Shaping a nanobody against the resolvase RuvX

An isoleucine on a surface loop was the most distinctive residue of this site, with several nanobody side chains gathered around it. The target was the Holliday junction resolvase RuvX from Flavobacteriaceae, possibly just one domain of it. All structures and outcomes here came from a structural model, so they are plausible predictions that no experiment has checked.

Target sequence: MRTIGIRANPKEIFFAVIEQNKGENTVLVIDKLILPISLSTPDKLNFIRKTIIDIINQYQVTKAGIKITEGNAQSISIERVSIEAVIQELFSSCSVQKYFGGNISKISRLLCIGNNGDFKKIVSGEQIPIGLEFLKDNNDQEREAVLSALAALNL

Starting nanobody: QVQLQESGGGLVQAGGSLRLSCAASGTVDKKGAWGWYRQAPGKEREFVAAIFAFVFKFYADSVKGRFTISRDNAKNTVYLQMNSLKPEDTAVYYCAVQVRMWISRDDDDYWGQGTQVTVSS

A model of the two together, with the target as the first chain:
Amino acid sequence: MRTIGIRANPKEIFFAVIEQNKGENTVLVIDKLILPISLSTPDKLNFIRKTIIDIINQYQVTKAGIKITEGNAQSISIERVSIEAVIQELFSSCSVQKYFGGNISKISRLLCIGNNGDFKKIVSGEQIPIGLEFLKDNNDQEREAVLSALAALNL
Amino acid sequence: QVQLQESGGGLVQAGGSLRLSCAASGTVDKKGAWGWYRQAPGKEREFVAAIFAFVFKFYADSVKGRFTISRDNAKNTVYLQMNSLKPEDTAVYYCAVQVRMWISRDDDDYWGQGTQVTVSS
Repeated sequence: MRTIGIRANPKEIFFAVIEQNKGENTVLVIDKLILPISLSTPDKLNFIRKTIIDIINQYQVTKAGIKITEGNAQSISIERVSIEAVIQELFSSCSVQKYFGGNISKISRLLCIGNNGDFKKIVSGEQIPIGLEFLKDNNDQEREAVLSALAALNL
Repeated sequence: QVQLQESGGGLVQAGGSLRLSCAASGTVDKKGAWGWYRQAPGKEREFVAAIFAFVFKFYADSVKGRFTISRDNAKNTVYLQMNSLKPEDTAVYYCAVQVRMWISRDDDDYWGQGTQVTVSS
């Protein structure tokens, strides 16, 4: 079984793919898509949709998760929300069997790891759980993508 | 304060099996993380296996498919089942626990004394 976890911003889309086999978890990839500045909004969204579907097919992903924009923020990025919406739409239109779009609270519940503060400390690299020491060299959005992919295992 | 007691080490021939146990003397939150590490003579300590939040298991590449980590909540104990043992698995095996994820500072990580595993050819 393979999961994908996604963390998007207007310039880059971070993703991680995790395989679970006989109870063993392996991070297959941590990478990003760099979004070309020259693309118009419709072409950018189309590029994202096609490319993420290709990644899902390549890795034979069956469960997916995306960390989405936090609720009551006053400065909501319309562009980020549009990207998140396209990614959530593509989950429903490909081989993915179960998926979530969720905030920190939802991801923390799926991880069974405690409260939102613990999640944030893992994301910042301030606190790395036993067995996840390899995340020390990644950035915050890469770690968030990994945590979202792990959370998708519990869908 | 948590104290860890490892057991189950010993001498075994290549291809054999051993089961390591690590019992905690205090309560470990069910959200805590447990791990096994090993150190061969003259080498740095290396990661072997971890169980995070009871359900997430991770293994070093060198032991995948041969070793299985598990936890028994009722006994406050973590296990490492080691099958198809090889001479390169010879090491002192250490149990480690992070009692609570949100308070994982250096003084909140607990380590056992270690148990020797020797695999003869």

Numbering is sequential along each chain and follows no antibody scheme. The isoleucine was target I130, contacted by binder A33, Y37, A50 and Q98. Nearby, the binder's CDR2 loop laid F52, F56 and F58 on a hydrophobic surface including target L111, I113, L132 and L150. Each trial edited the baseline, meaning the best design so far.

Trial 1 made F56L, K57R and S104D, and was predicted to bind worse. Binder F56 had rested on target L111, L150 and L153, K57 had hydrogen bonded to target N25, and S104 had touched target Q127. No reliable pose emerged, so the new contacts were unknown. Leucine may have covered the leucine patch less fully than a ring.

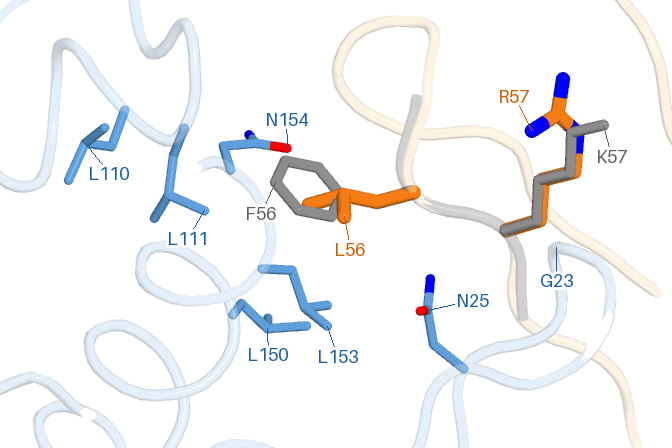
F56L and K57R near target N25, L111, L150 and L153, with old side chains gray, new ones orange and target residues blue. Dashes in these pictures mark polar contacts in a single prediction; a bond that most other predictions lack is treated as absent in the text.

With A33W, F52V and Y59F, trial 2 was expected to be a weaker binder. The originals had packed on target I130, on I113 and P129, and on E24, respectively. The model could not place the variant with confidence. Tryptophan may have crowded I130, while valine offered less hydrophobic surface than phenylalanine.

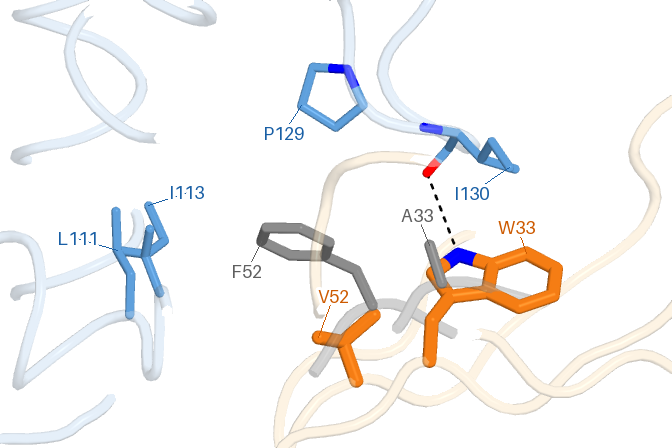
A33W and F52V beside target I113, P129 and I130.

Trial 3 combined F56Y, K57R and F58P, and was predicted to bind worse, again without a dependable pose. Binder F58 had lain against target N25, L132 and L150. Proline removed that ring and constrained the backbone right beside the bonds from position 57 to N25, making it a plausible culprit.

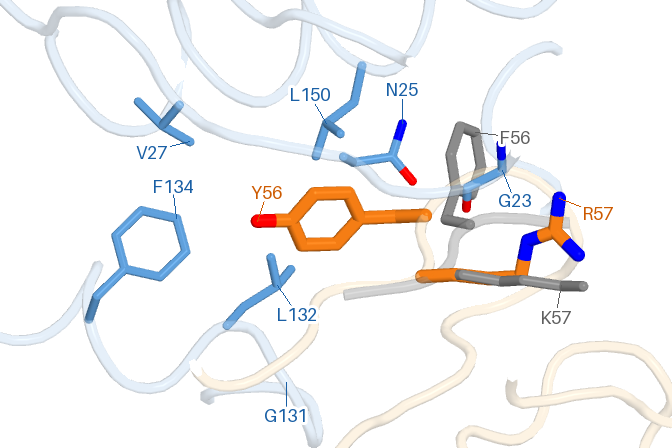
F56Y and K57R with target G23, N25, L132 and L150.

G32L, W34V and F56Y went into trial 4, which was predicted to bind far better. Binder Y56 kept the packing on target L111, L150 and L153 and added hydrogen bonds to the L150 backbone and N154. Tyrosine seemed to suit a greasy patch with a polar rim. L32 brushed target I113 and Q127, where glycine had made no steady contact, and V34 only grazed I130, as tryptophan had.

Binder F52 also spread onto target I122, L132 and L147, while M101 and W102 lost some contacts. No edit could take sole credit, and all three entered the baseline.

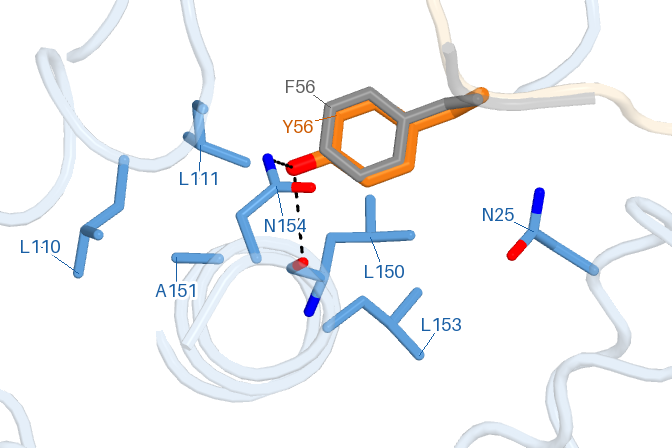
F56Y among target L111, L150, L153 and N154.

Trial 5 tried A53S, K57R and R105G, and was predicted to bind about as well as the baseline. Serine turned a faint contact into hydrogen bonds with the backbone of target L111 and C112, without any net benefit. R57 kept lysine's bonds to target N25, which used the binder's backbone, and position 105 had no steady contact either way. The edits were not kept.

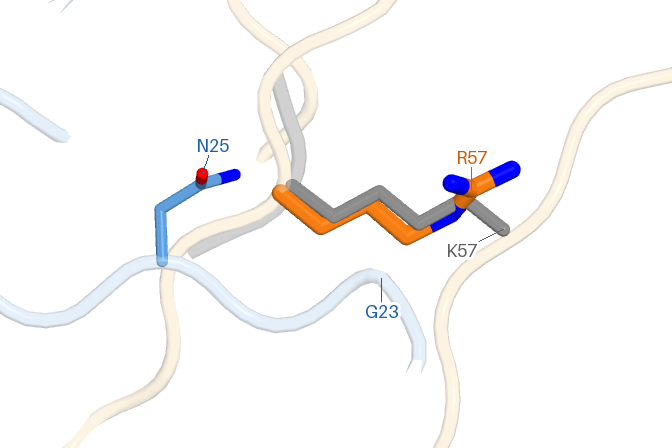
K57R next to target G23 and N25.

A much weaker binder was expected from G35L, F54I and S104D in trial 6. Binder G35 had only skimmed target I130, F54 had skimmed C112, and S104 no longer had a steady partner. With no trustworthy pose, those slight contacts explained little, though leucine may not have fitted in glycine's space.

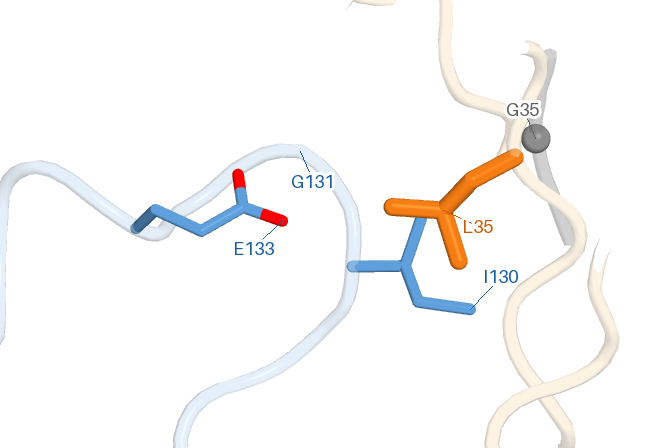
G35L near target I130, G131 and E133, with the variant laid onto the earlier design's pose.

Trial 7 introduced G35S, Y56Q and Y59F, and was predicted to bind far worse. Its placement was uncertain. Glutamine could still offer hydrogen bonds, but it lacked the ring that had covered the target's leucines. Serine added bulk near target I130, and Y59F removed a hydroxyl from the residue lying on target E24, so either could have contributed.

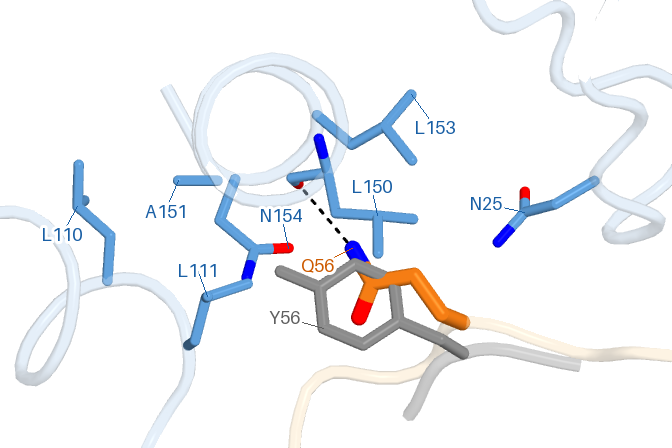
Y56Q with target L111, L150, L153 and N154.

Q98L, W102L and S104L made trial 8, expected to be a much weaker binder, with no convincing pose. Binder Q98 had hydrogen bonded to the backbone of target I128 and I130 while packing on P129 and I130. A leucine side chain cannot make such bonds. That looked like the main loss, since W102 had merely grazed target K121 and S104 had no steady contact.

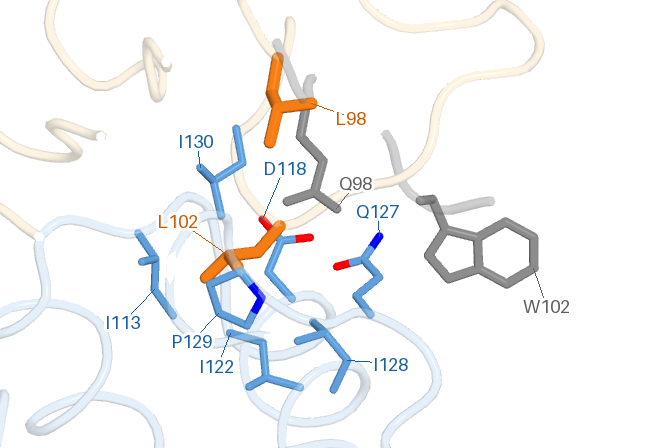
Q98L and W102L near target D118, I128, P129 and I130.

Trial 9 carried K30D, K31A and K57R, and was predicted to bind better. Binder positions 30 and 31 had no steady target contact before or after. R57 kept the bonds to target N25 and now packed on G23, while binder M101 picked up target G117. These small changes did not clearly explain the gain, especially as K57R had been part of the neutral trial 5. All three edits joined the baseline.

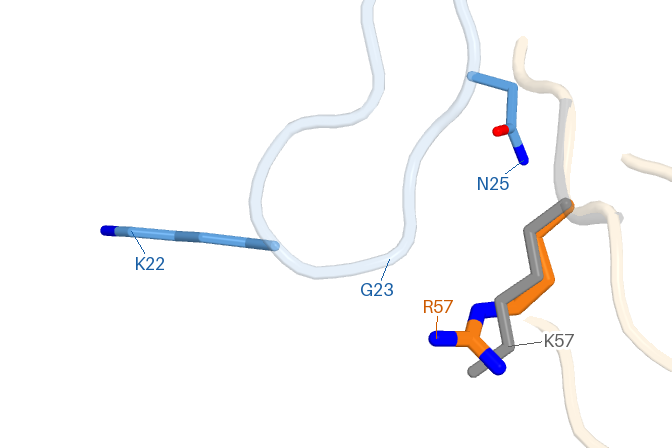
K57R alongside target K22, G23 and N25.

After Y56E, Y59L and M101Y, trial 10 was predicted to bind worse. Binder E56 hydrogen bonded to target N25 but gave up tyrosine's leucine packing and its bonds to L150 and N154, suggesting that a charged group suited this patch poorly. L59 still lay on target E24, and Y101 retained the backbone bond to D118 and the contact with K121. Binder R57 lost a bond to N25 while gaining bonds to the target backbone at K22 and G23.

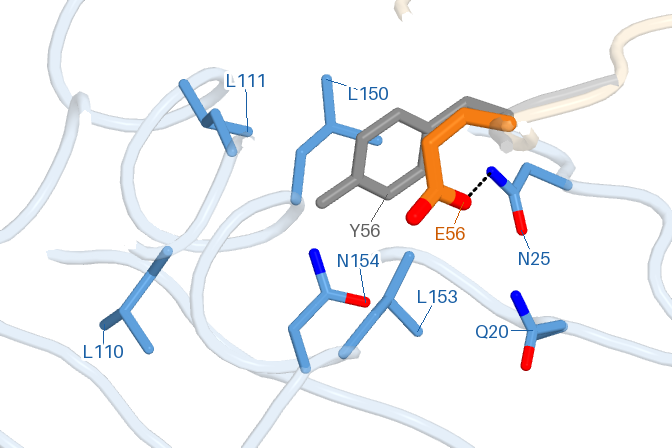
Y56E with target N25, L111, L150 and N154.

For L32A, Y56M and F58H in trial 11, the expectation was a far weaker binder. Binder L32 had by then packed on target I113 and Q127, and the Y56 and F58 rings had shared target L150. The pose was unresolved, but a shorter side chain, a flexible one and a more polar ring probably thinned the hydrophobic contact together.

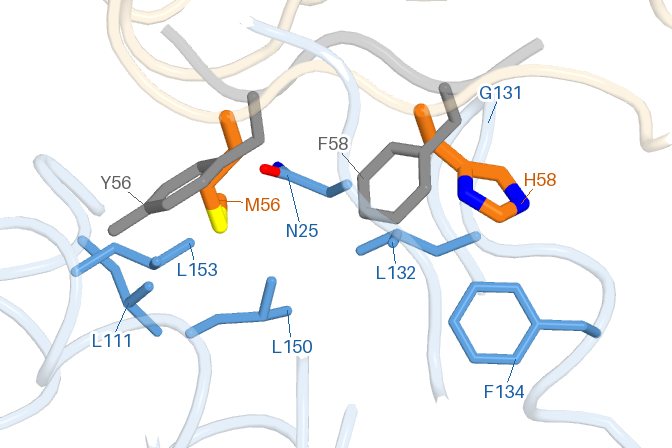
Y56M and F58H near target L111, L132, L150 and L153.

Trial 12 made L32S, F52L and V99T, and was predicted to bind far worse. Binder F52 had reached target I113, I122, P129, L132, L147 and L150, whereas leucine held only L132. S32 and T99 made no steady contact, losing leucine's packing and valine's light touch on target Q127. The pose shifted, binder W102 moved onto target I122 and P129, and Q98 lost its bond to I128. The smaller residue at 52 apparently could not fill the pocket.

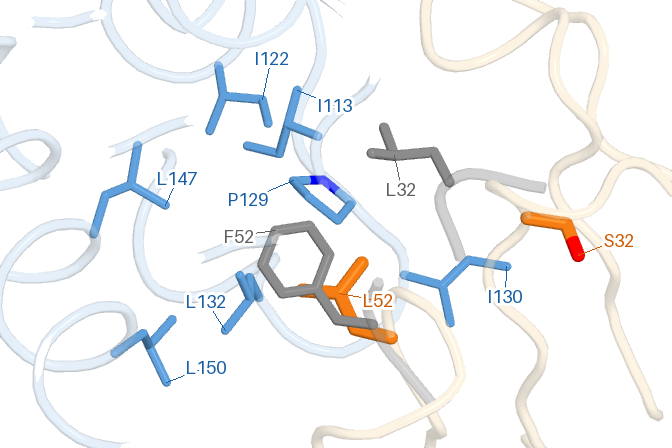
F52L and L32S with target I113, I122, P129, L132, L147 and L150.

F54W, Y56P and Y59K, in trial 13, were expected to give a much weaker binder. No credible pose was found. Proline removed the ring and hydroxyl that had engaged target L150 and N154, and may have distorted CDR2. The effects of a larger ring near target C112 and a lysine near E24 could not be separated from that.

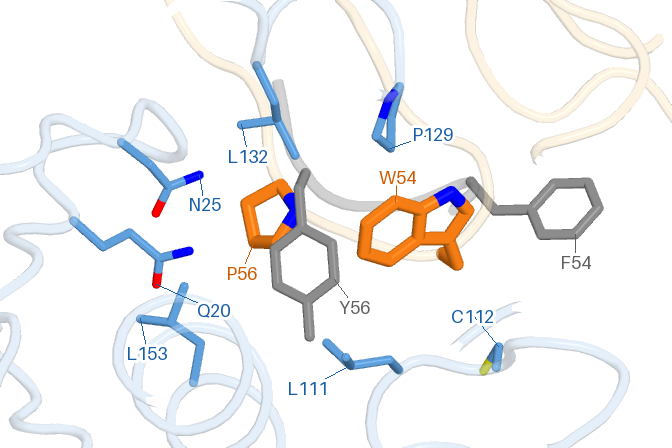
Y56P and F54W near target N25, L111, C112 and L153.

Trial 14 brought A53I, R100M and W102T, and was predicted to bind far worse, with no settled pose. Binder R100 had hydrogen bonded to the backbone of target C112 and I113, which methionine's side chain could not reproduce. Threonine removed the ring that had lain on target N115, and isoleucine may have been too bulky where alanine had just grazed target L111, C112 and I113.

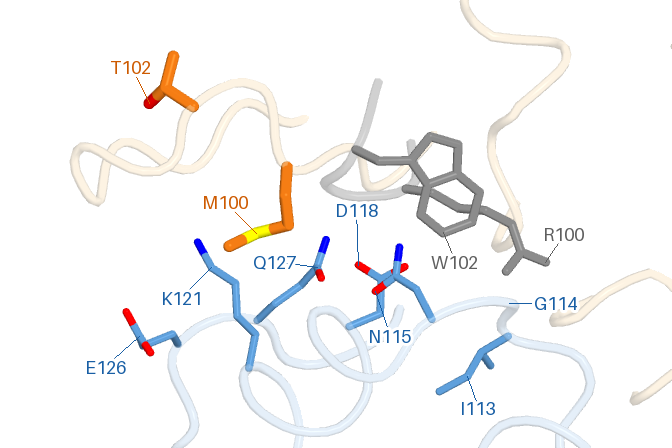
R100M and W102T near target I113, N115 and D118, with the variant laid onto the earlier design's pose.

With R105G, D106L and D109I, trial 15 was expected to be a stronger binder. Binder I109 packed on target I130, where aspartate had made no steady contact, plausibly giving that isoleucine more hydrophobic cover. Positions 105 and 106 stayed out of steady contact. CDR3 also rearranged: R100 traded its C112 bond and I113 packing for a salt bridge with target D118, and V99 gained a backbone bond to target Q127. The three edits were carried forward together, their individual shares unknown.

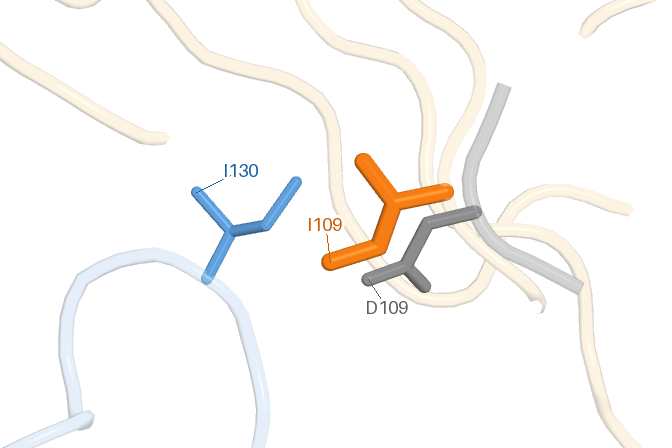
D109I beside target I130.

Trial 16 tested Y56D, Y59R and S104L, and was predicted to bind worse. Binder D56 bonded to target N25 and still touched L150, but lost L111, L153 and tyrosine's hydrogen bonds. L104 dropped the bond serine had formed with target E126, and R57 lost a bond to N25. R59 gained a salt bridge with target E24, which apparently did not make up for these losses.

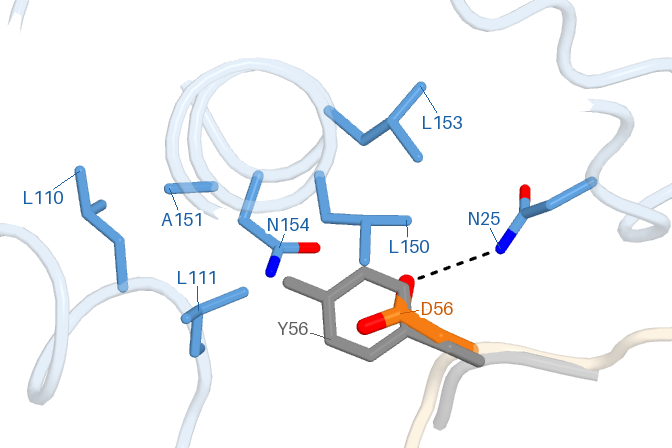
Y56D with target N25, L111, L150 and N154.

V97F, Q98I and W102Y, in trial 17, were predicted to bind far worse. The nanobody took a different pose, with I98 on target C112, while F97 and Y102 had no steady contact. As in trial 8, a hydrophobic residue at 98 could not make glutamine's bonds to the backbone of target I128 and I130, which may have helped to position the binder.

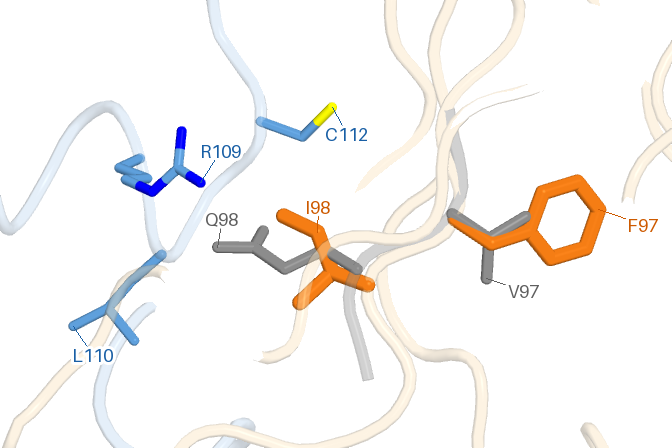
Q98I and V97F near target R109, L110 and C112, with the old binder laid onto the new pose.

The best design was that of trial 15, carrying K30D, K31A, G32L, W34V, F56Y, K57R, R105G, D106L and D109I. It had a confidently modelled interface and was predicted to bind far better than the start.

Final nanobody: QVQLQESGGGLVQAGGSLRLSCAASGTVDDALAVGWYRQAPGKEREFVAAIFAFVYRFYADSVKGRFTISRDNAKNTVYLQMNSLKPEDTAVYYCAVQVRMWISGLDDIYWGQGTQVTVSS

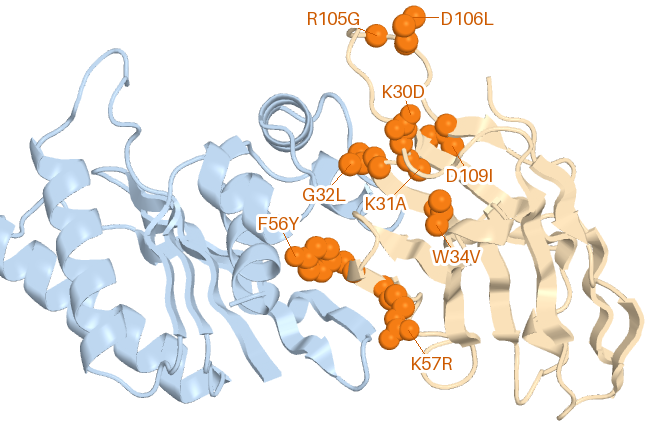
The whole final complex, with the target pale blue, the binder pale orange and the side chains that differ from the start as orange spheres.

The predictions favored an aromatic core in the binder's CDR2: phenylalanine at 52 in the pocket around target I122, L132 and L147, phenylalanine at 58 on L132 and L150, and tyrosine at 56 covering the leucines while bonding to L150 and N154. Around target I130 they favored small binder residues at 33 and 35, Y37, a hydrophobic residue at 109, and glutamine at 98 to bond to the loop's backbone. Binder L32 on target Q127, the backbone of 57 against N25, and R100 near D118 supported the edges.

Since edits always came in groups, each preference remained an inference. The predictions argued against nonaromatic residues at 56, smaller side chains at 32 and 52, proline in CDR2, hydrophobic replacements for Q98, and giving up core packing for a polar contact at the rim.